This site asks a binder to cover small hydrophobic patches on helices while accommodating the glutamates, aspartate and arginines around them. The target was a putative DNA-binding protein from Rhodobacterales, and the binder was a 120-residue nanobody. Structures and outcomes alike came from computation, not experiment.

Target sequence: MDTVDTVVGRRIRARRSALGLSQAELGRAVGVRFQQVQKYESGANRVSASRLWAIAEVLDVHISHFFEGIQAPDSGVIDGSDAPVDRLMFLQDRDSVEMVEIYSSLPPAQKRAVLAFVRTMAVDTQMSGEKVPG

Starting nanobody: EVQLVESGGGLVQPGGSLRLSCTTSTSIAIFRTLGWYRQAPGKQRELVASITRSGSTNYADSMKGRFTISRDNARNTVFLEMNNLTTEDTAVYYCNAKPWPYGYDAEDYWGQGTQVTVSS

Folding the sequences together gives this model.
Amino acid sequence: MDTVDTVVGRRIRARRSALGLSQAELGRAVGVRFQQVQKYESGANRVSASRLWAIAEVLDVHISHFFEGIQAPDSGVIDGSDAPVDRLMFLQDRDSVEMVEIYSSLPPAQKRAVLAFVRTMAVDTQMSGEKVPG
Amino acid sequence: EVQLVESGGGLVQPGGSLRLSCTTSTSIAIFRTLGWYRQAPGKQRELVASITRSGSTNYADSMKGRFTISRDNARNTVFLEMNNLTTEDTAVYYCNAKPWPYGYDAEDYWGQGTQVTVSS
Repeated sequence: MDTVDTVVGRRIRARRSALGLSQAELGRAVGVRFQQVQKYESGANRVSASRLWAIAEVLDVHISHFFEGIQAPDSGVIDGSDAPVDRLMFLQDRDSVEMVEIYSSLPPAQKRAVLAFVRTMAVDTQMSGEKVPG
Repeated sequence: EVQLVESGGGLVQPGGSLRLSCTTSTSIAIFRTLGWYRQAPGKQRELVASITRSGSTNYADSMKGRFTISRDNARNTVFLEMNNLTTEDTAVYYCNAKPWPYGYDAEDYWGQGTQVTVSS
């Protein structure tokens, strides 16, 4: 069973190796000894947020790279997919980003109207009678 | 220890061209910025060109259009192509590498320099 720490560590190792960097070279760049890099890459030690930020910059990836595909608990999307669905993958689509930005700027009444319209256009989705907690 | 070794300097006539190389003892990927500086006798060291990890370049105004900086990560080398040289380009040219601020290296790395002389 893979933990978040193990997945992050594996992705650090993969990206570092792709760039041809040794563990010692990465450690030098981010302020740790190579033994600490080894422990990060195996998942034996947690990586602090600030350290992971530095690692991401040195490895030339956005910090989100290390978390891609890790499924959030209770994503709210149940579609029979074999792989976790990243709820934020729509942010890679310029039209989707523009839609969200425009929607976010609307007054509440207009937000409700837009949602009603969009729900009508999206093939009839069953409002299964479930209640939203509190 | 990180070492930077410049090569490619020499004597050239006005209007001529030179290509400088700087080879590092480590991967150049561990530096946030690589660059070339120069120092003419009696003057302060000045930036010629720099290139970031992502490939963005910056040139001093007098070098725009004449000089090109590039990097080759596989060879751990940074280059400076210099065209249309004038006598005012005569200087010692230094390779520079800026470490990431997150590491334990506090200061830039410098090569020993290579002389460029433009003279008829």

Numbering is sequential along each chain, not an antibody scheme, and all substitutions were in the binder.

## Trial 1: R53W, Y102M

R53 in CDR2 sat near the like-charged target R15. Y102 in CDR3 packed against target V30, A54 and E57 and hydrogen-bonded to E57. The R53W/Y102M variant was predicted to bind far more weakly than the starting design. No reliable pose emerged. Losing the tyrosine's ring and hydroxyl was a plausible cause, but the bulky tryptophan may also have mattered.

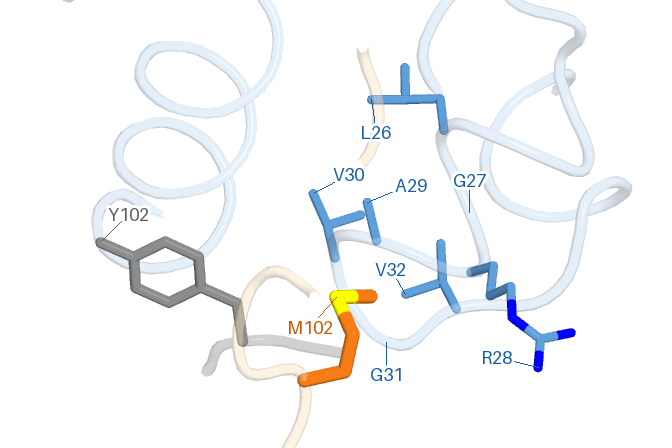
Y102M overlaid on the earlier pose, with the old side chain gray, the new one orange and target residues, including A29, V30 and G31, blue. Here and below, any dashes link polar atoms that lie close in one sampled model; the description keeps to bonds found in a majority of the models.

## Trial 2: R53W, Y102F, G103K

R53 and Y102 changed again, along with G103, whose backbone hydrogen-bonded to that of target A29. This combination sharply weakened predicted affinity. The binder could not be placed with confidence. Phenylalanine lacks the hydroxyl that reached target E57, and lysine may have crowded the backbone contact, though neither effect was isolated.

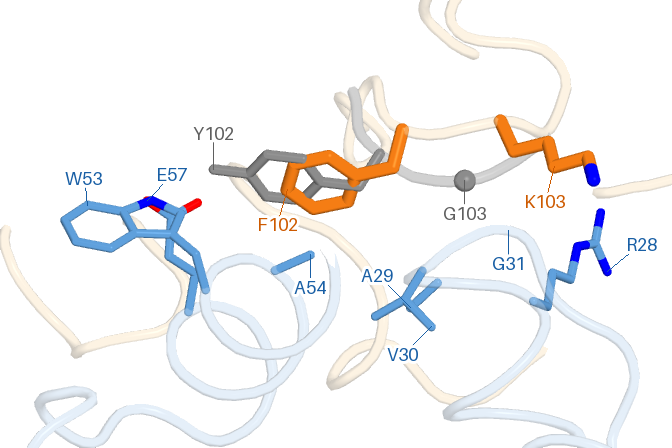
Y102F and G103K with target A29, V30, A54 and E57.

## Trial 3: S27V, G103Y, D105P

The backbones of S27 (CDR1) and G103 bonded to target E25 and A29, respectively, while D105 lay against target R28 in a salt bridge. With S27V, G103Y and D105P, the modelled complex weakened greatly. Its geometry was uncertain. Proline removed a negative charge and, together with a large ring at 103, may have distorted CDR3.

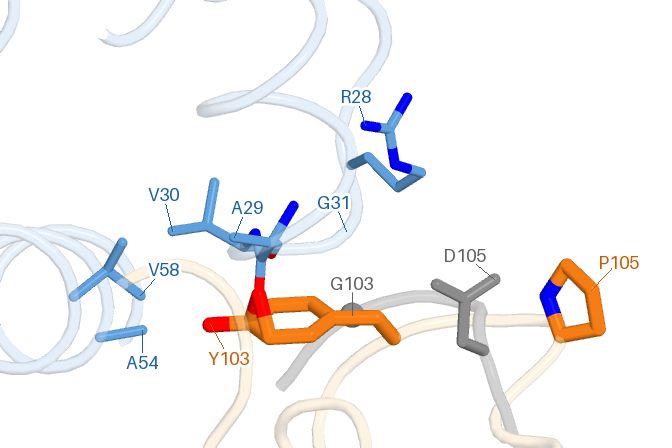
G103Y and D105P with target R28, A29 and V30.

## Trial 4: S27R, Y102S, Y104F

S27 bonded to target E25, Y102 covered target V30 and A54, and Y104 rested on target R28 and G31. Together, S27R, Y102S and Y104F were expected to weaken the complex severely. There was no dependable pose to inspect. Serine seemed too small to replace the ring at 102, although the other substitutions could have contributed.

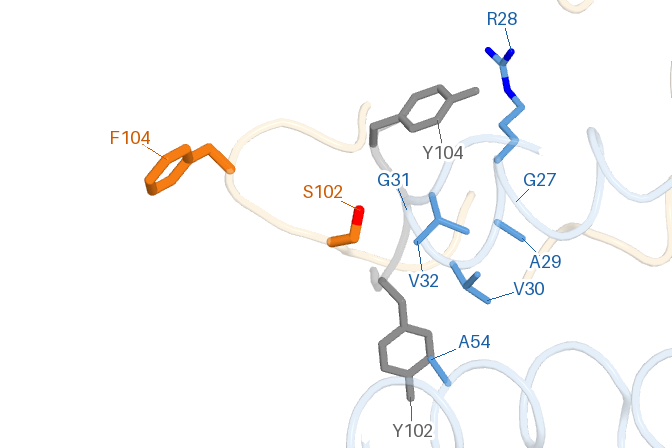
Y102S and Y104F overlaid on the earlier pose, with target R28, V30, G31 and A54.

## Trial 5: A29L, Y104R

Binder A29 in CDR1 only grazed target L21 and V58, whereas Y104 lay against target R28 and G31. The A29L/Y104R variant was predicted to bind more strongly than the start and became the best design so far.

L29 packed against target L19 and L21, while R104 found no lasting partner. Binder R53 gained a salt bridge to target D60, W100 reached target A29, and D105 stopped packing against target R28. Better coverage of the leucine pair was the likeliest benefit, but A29L was never tested alone.

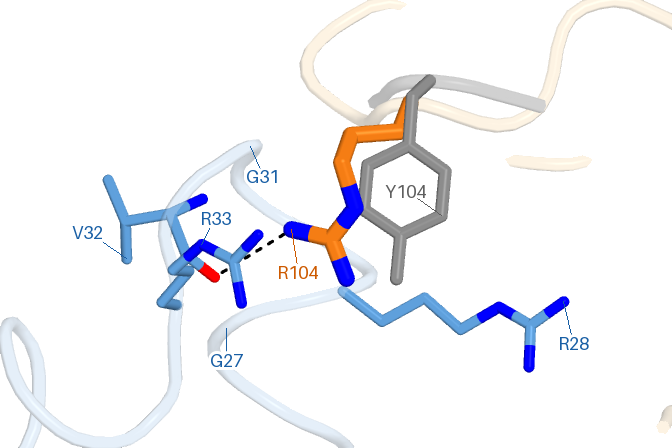
Y104R with target R28, G31 and R33, the old binder overlaid on the new pose.

## Trial 6: T26A, I30V, Y102E

T26 brushed target E25, and I30 packed against it. Y102 still covered target V30 and A54 and bonded to E57. Introducing T26A, I30V and Y102E greatly lowered predicted affinity. No trustworthy pose remained. Glutamate at 102 probably suited neither the nonpolar patch nor the acidic E57, though the CDR1 changes may have added to the loss.

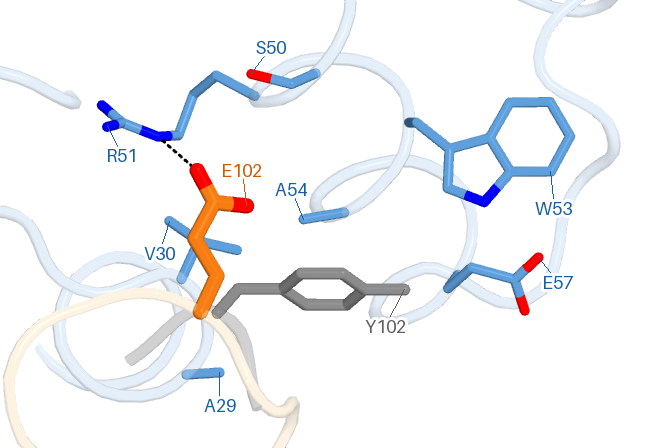
Y102E with target V30, W53, A54 and E57.

## Trial 7: I30N

I30, which leaned on target E25, was changed alone. Owing to I30N, the modelled complex became far weaker. The variant had no convincing pose. Asparagine is similar in size but polar, which suggested that this position needed nonpolar packing. Even a glutamate offers such a surface along its methylene groups.

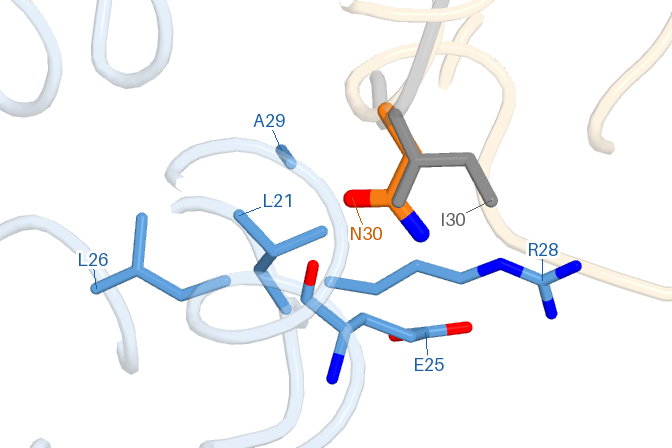
I30N overlaid on the earlier pose, with target L21, E25 and A29.

## Trial 8: S27E, Y109A

The S27 backbone bonded to target E25, and Y109 in CDR3 hydrogen-bonded to target R28. S27E with Y109A was expected to weaken the complex greatly. The binder's placement became unreliable. The new carboxylate may have repelled E25, and alanine could not supply the tyrosine's bond, so either substitution could have been responsible.

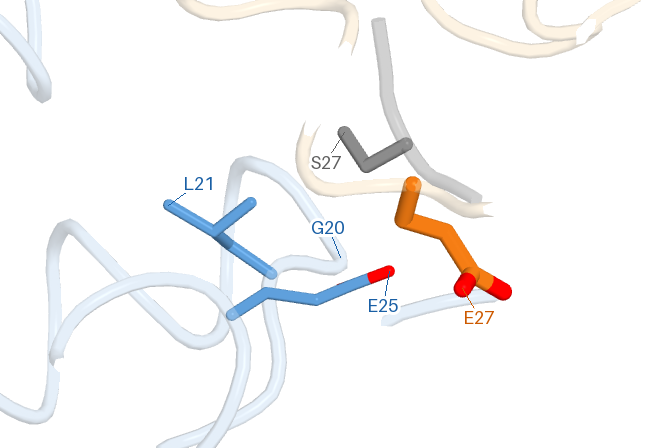
S27E overlaid on the earlier pose, with target G20, L21 and E25.

## Trial 9: L29I

L29 sat against target L19 and L21. The L29I variant was predicted to bind more weakly than the best design so far, so leucine stayed.

Isoleucine touched the same pair, but contacts shifted elsewhere. Binder R53 traded its salt bridge with target D60 for a bond to the target E57 backbone, and W100 left target A29. Binder V2 and I30 gained packing on target R28 and L21, respectively. Branching closer to the backbone may have nudged the binder into a poorer fit.

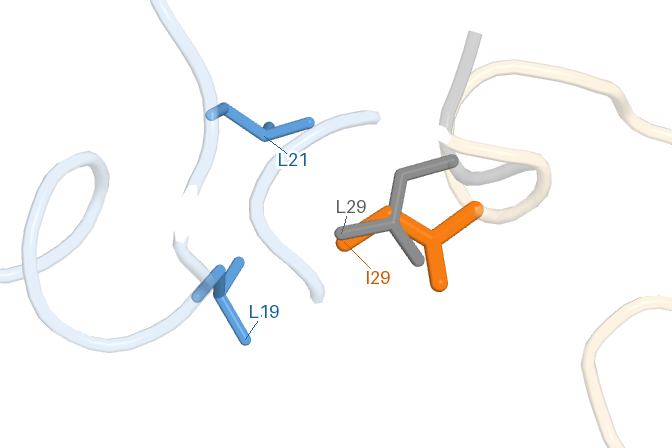
L29I with target L19 and L21.

## Trial 10: R104Y

R104 had no consistent target contact. Restoring tyrosine through R104Y improved predicted affinity, and the substitution was carried forward.

Y104 packed against target R28, G31 and V32, made a backbone-to-backbone hydrogen bond with R28, and bonded to the backbone of target R33. A neutral ring probably suited this arginine-flanked stretch better than another positive charge. The design now differed from the start only by A29L, which supported that leucine's value.

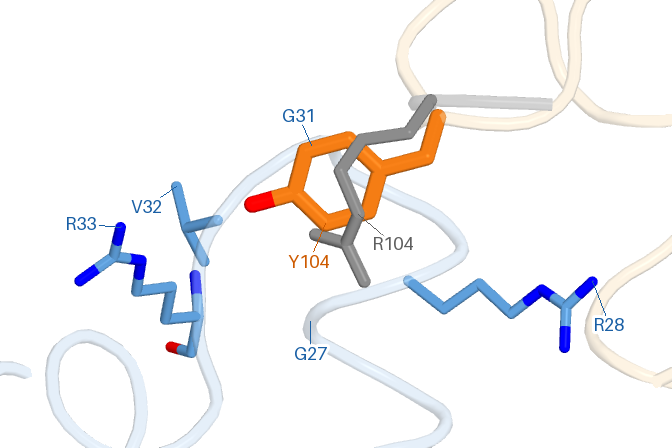
R104Y with target R28, G31, V32 and R33.

## Trial 11: W100Y, G103A, Y104R

W100 in CDR3 lay against target E57 and V58, G103 bonded to target A29, and Y104 held the contacts just described. With W100Y, G103A and Y104R together, the modelled complex strengthened, and all three were kept.

Y100 and A103 preserved their predecessors' contacts, while R104 sat near the like-charged target R33. Binder R32 gained a salt bridge to target E57, and framework V2 packed against target R28. Binder R53 left target R15 but also lost target D60. Since tyrosine had beaten arginine at 104 in isolation, the changes at 100 or 103 probably outweighed a cost there.

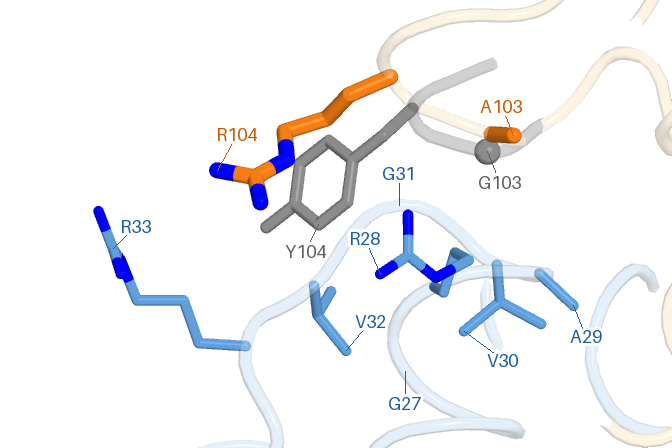
Y104R and G103A with target R28, A29, G31 and R33.

## Trial 12: R53L

R53 now hydrogen-bonded to the backbone of target V58. R53L was expected to weaken the complex and was not kept. Leucine rested against target D60, binder T26 gained a bond to target E25, and V2 lost target R28. Exchanging a hydrogen-bond donor for a hydrocarbon beside a carboxylate was probably a poor trade.

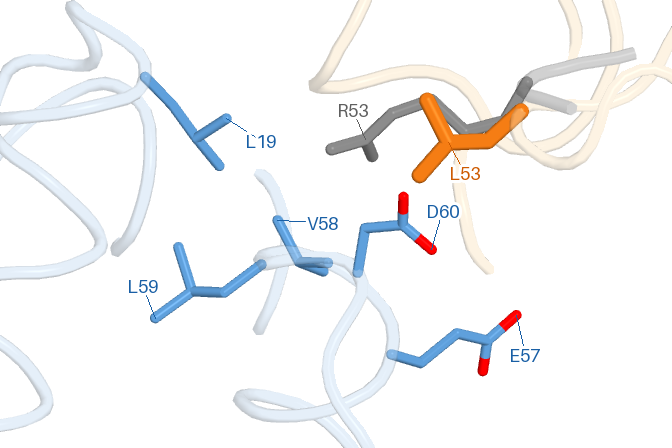
R53L with target V58, L59 and D60.

## Trial 13: S27R, R32Y, R53Y

S27 bonded to target E25, R32 in CDR1 paired with target E57, and R53 bonded to the target V58 backbone. The S27R/R32Y/R53Y variant was predicted to bind far more weakly than the best design so far. No credible pose was found. Removing both arginines from this acidic edge may explain the loss, although S27R could also have contributed.

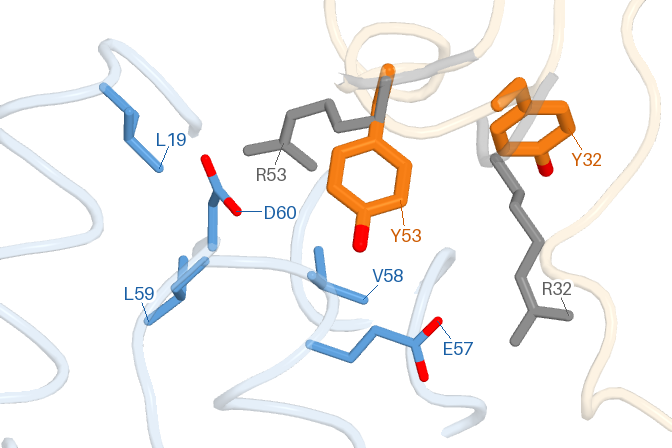
R53Y and R32Y overlaid on the earlier pose, with target E57, V58 and D60.

## Trial 14: I30M, Y100M, A103P

I30 packed against target E25, R28 and A29, Y100 covered target E57 and V58, and A103 kept the backbone bond to target A29. Combining I30M, Y100M and A103P cut predicted affinity drastically. The pose was too uncertain to interpret. Proline lacks an amide hydrogen and might have disrupted the backbone pairing, while flexible methionines may have packed less snugly.

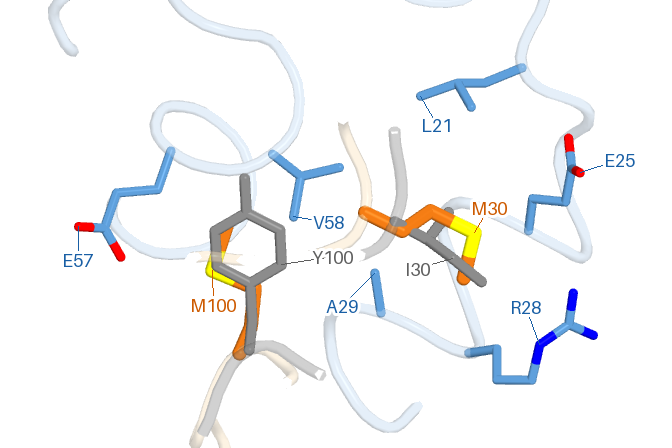
I30M and Y100M with target E25, A29, E57 and V58.

## Trial 15: I30P

I30 again began against target E25, R28 and A29. Owing to I30P, the modelled complex weakened greatly. Proline touched target L21 and E25. Binder L29 slipped from target L19 to G20, S27 exchanged its backbone bond to target E25 for another hydrogen bond to that residue, and V2 lost target R28. Proline's rigid ring probably reshaped CDR1.

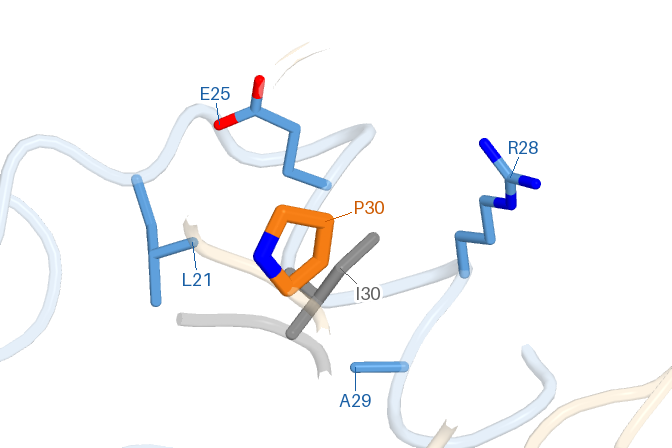
I30P with target L21, E25, R28 and A29.

## What the predictions favor

The overall best design came from trial 11. It carried A29L, W100Y, G103A and Y104R, had a confidently modelled interface, and was predicted to bind far better than the start.

Final nanobody: EVQLVESGGGLVQPGGSLRLSCTTSTSILIFRTLGWYRQAPGKQRELVASITRSGSTNYADSMKGRFTISRDNARNTVFLEMNNLTTEDTAVYYCNAKPYPYARDAEDYWGQGTQVTVSS

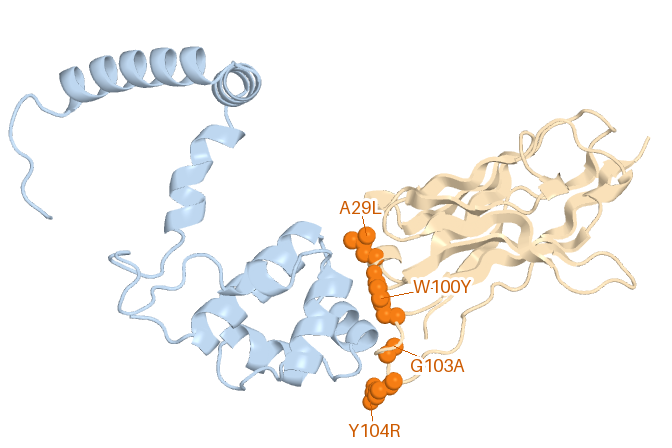
The final complex, with the target pale blue, the binder pale orange and side chains that differ from the start as orange spheres.

In CDR1, the predictions favor leucine at 29 against target L19 and L21, and isoleucine at 30 against the neighboring helix surface. Shape appears to matter as well as hydrophobicity, since even isoleucine at 29 fared worse. Along the acidic edge around target E57 and D60, they favor arginine at 53 and, less certainly, at 32.

In CDR3, they favor an aromatic ring at 100 over target E57 and V58, tyrosine at 102 to cover target V30 and A54 while bonding to E57, and a small residue at 103 for backbone pairing with target A29. These preferences rest on combined substitutions. At 104, tyrosine beat arginine directly, although it was not tried in the final background.

The predictions argue most directly against asparagine or proline at 30 and leucine at 53. More tentatively, they disfavor replacing S27 or Y102, or placing bulk or proline at 103.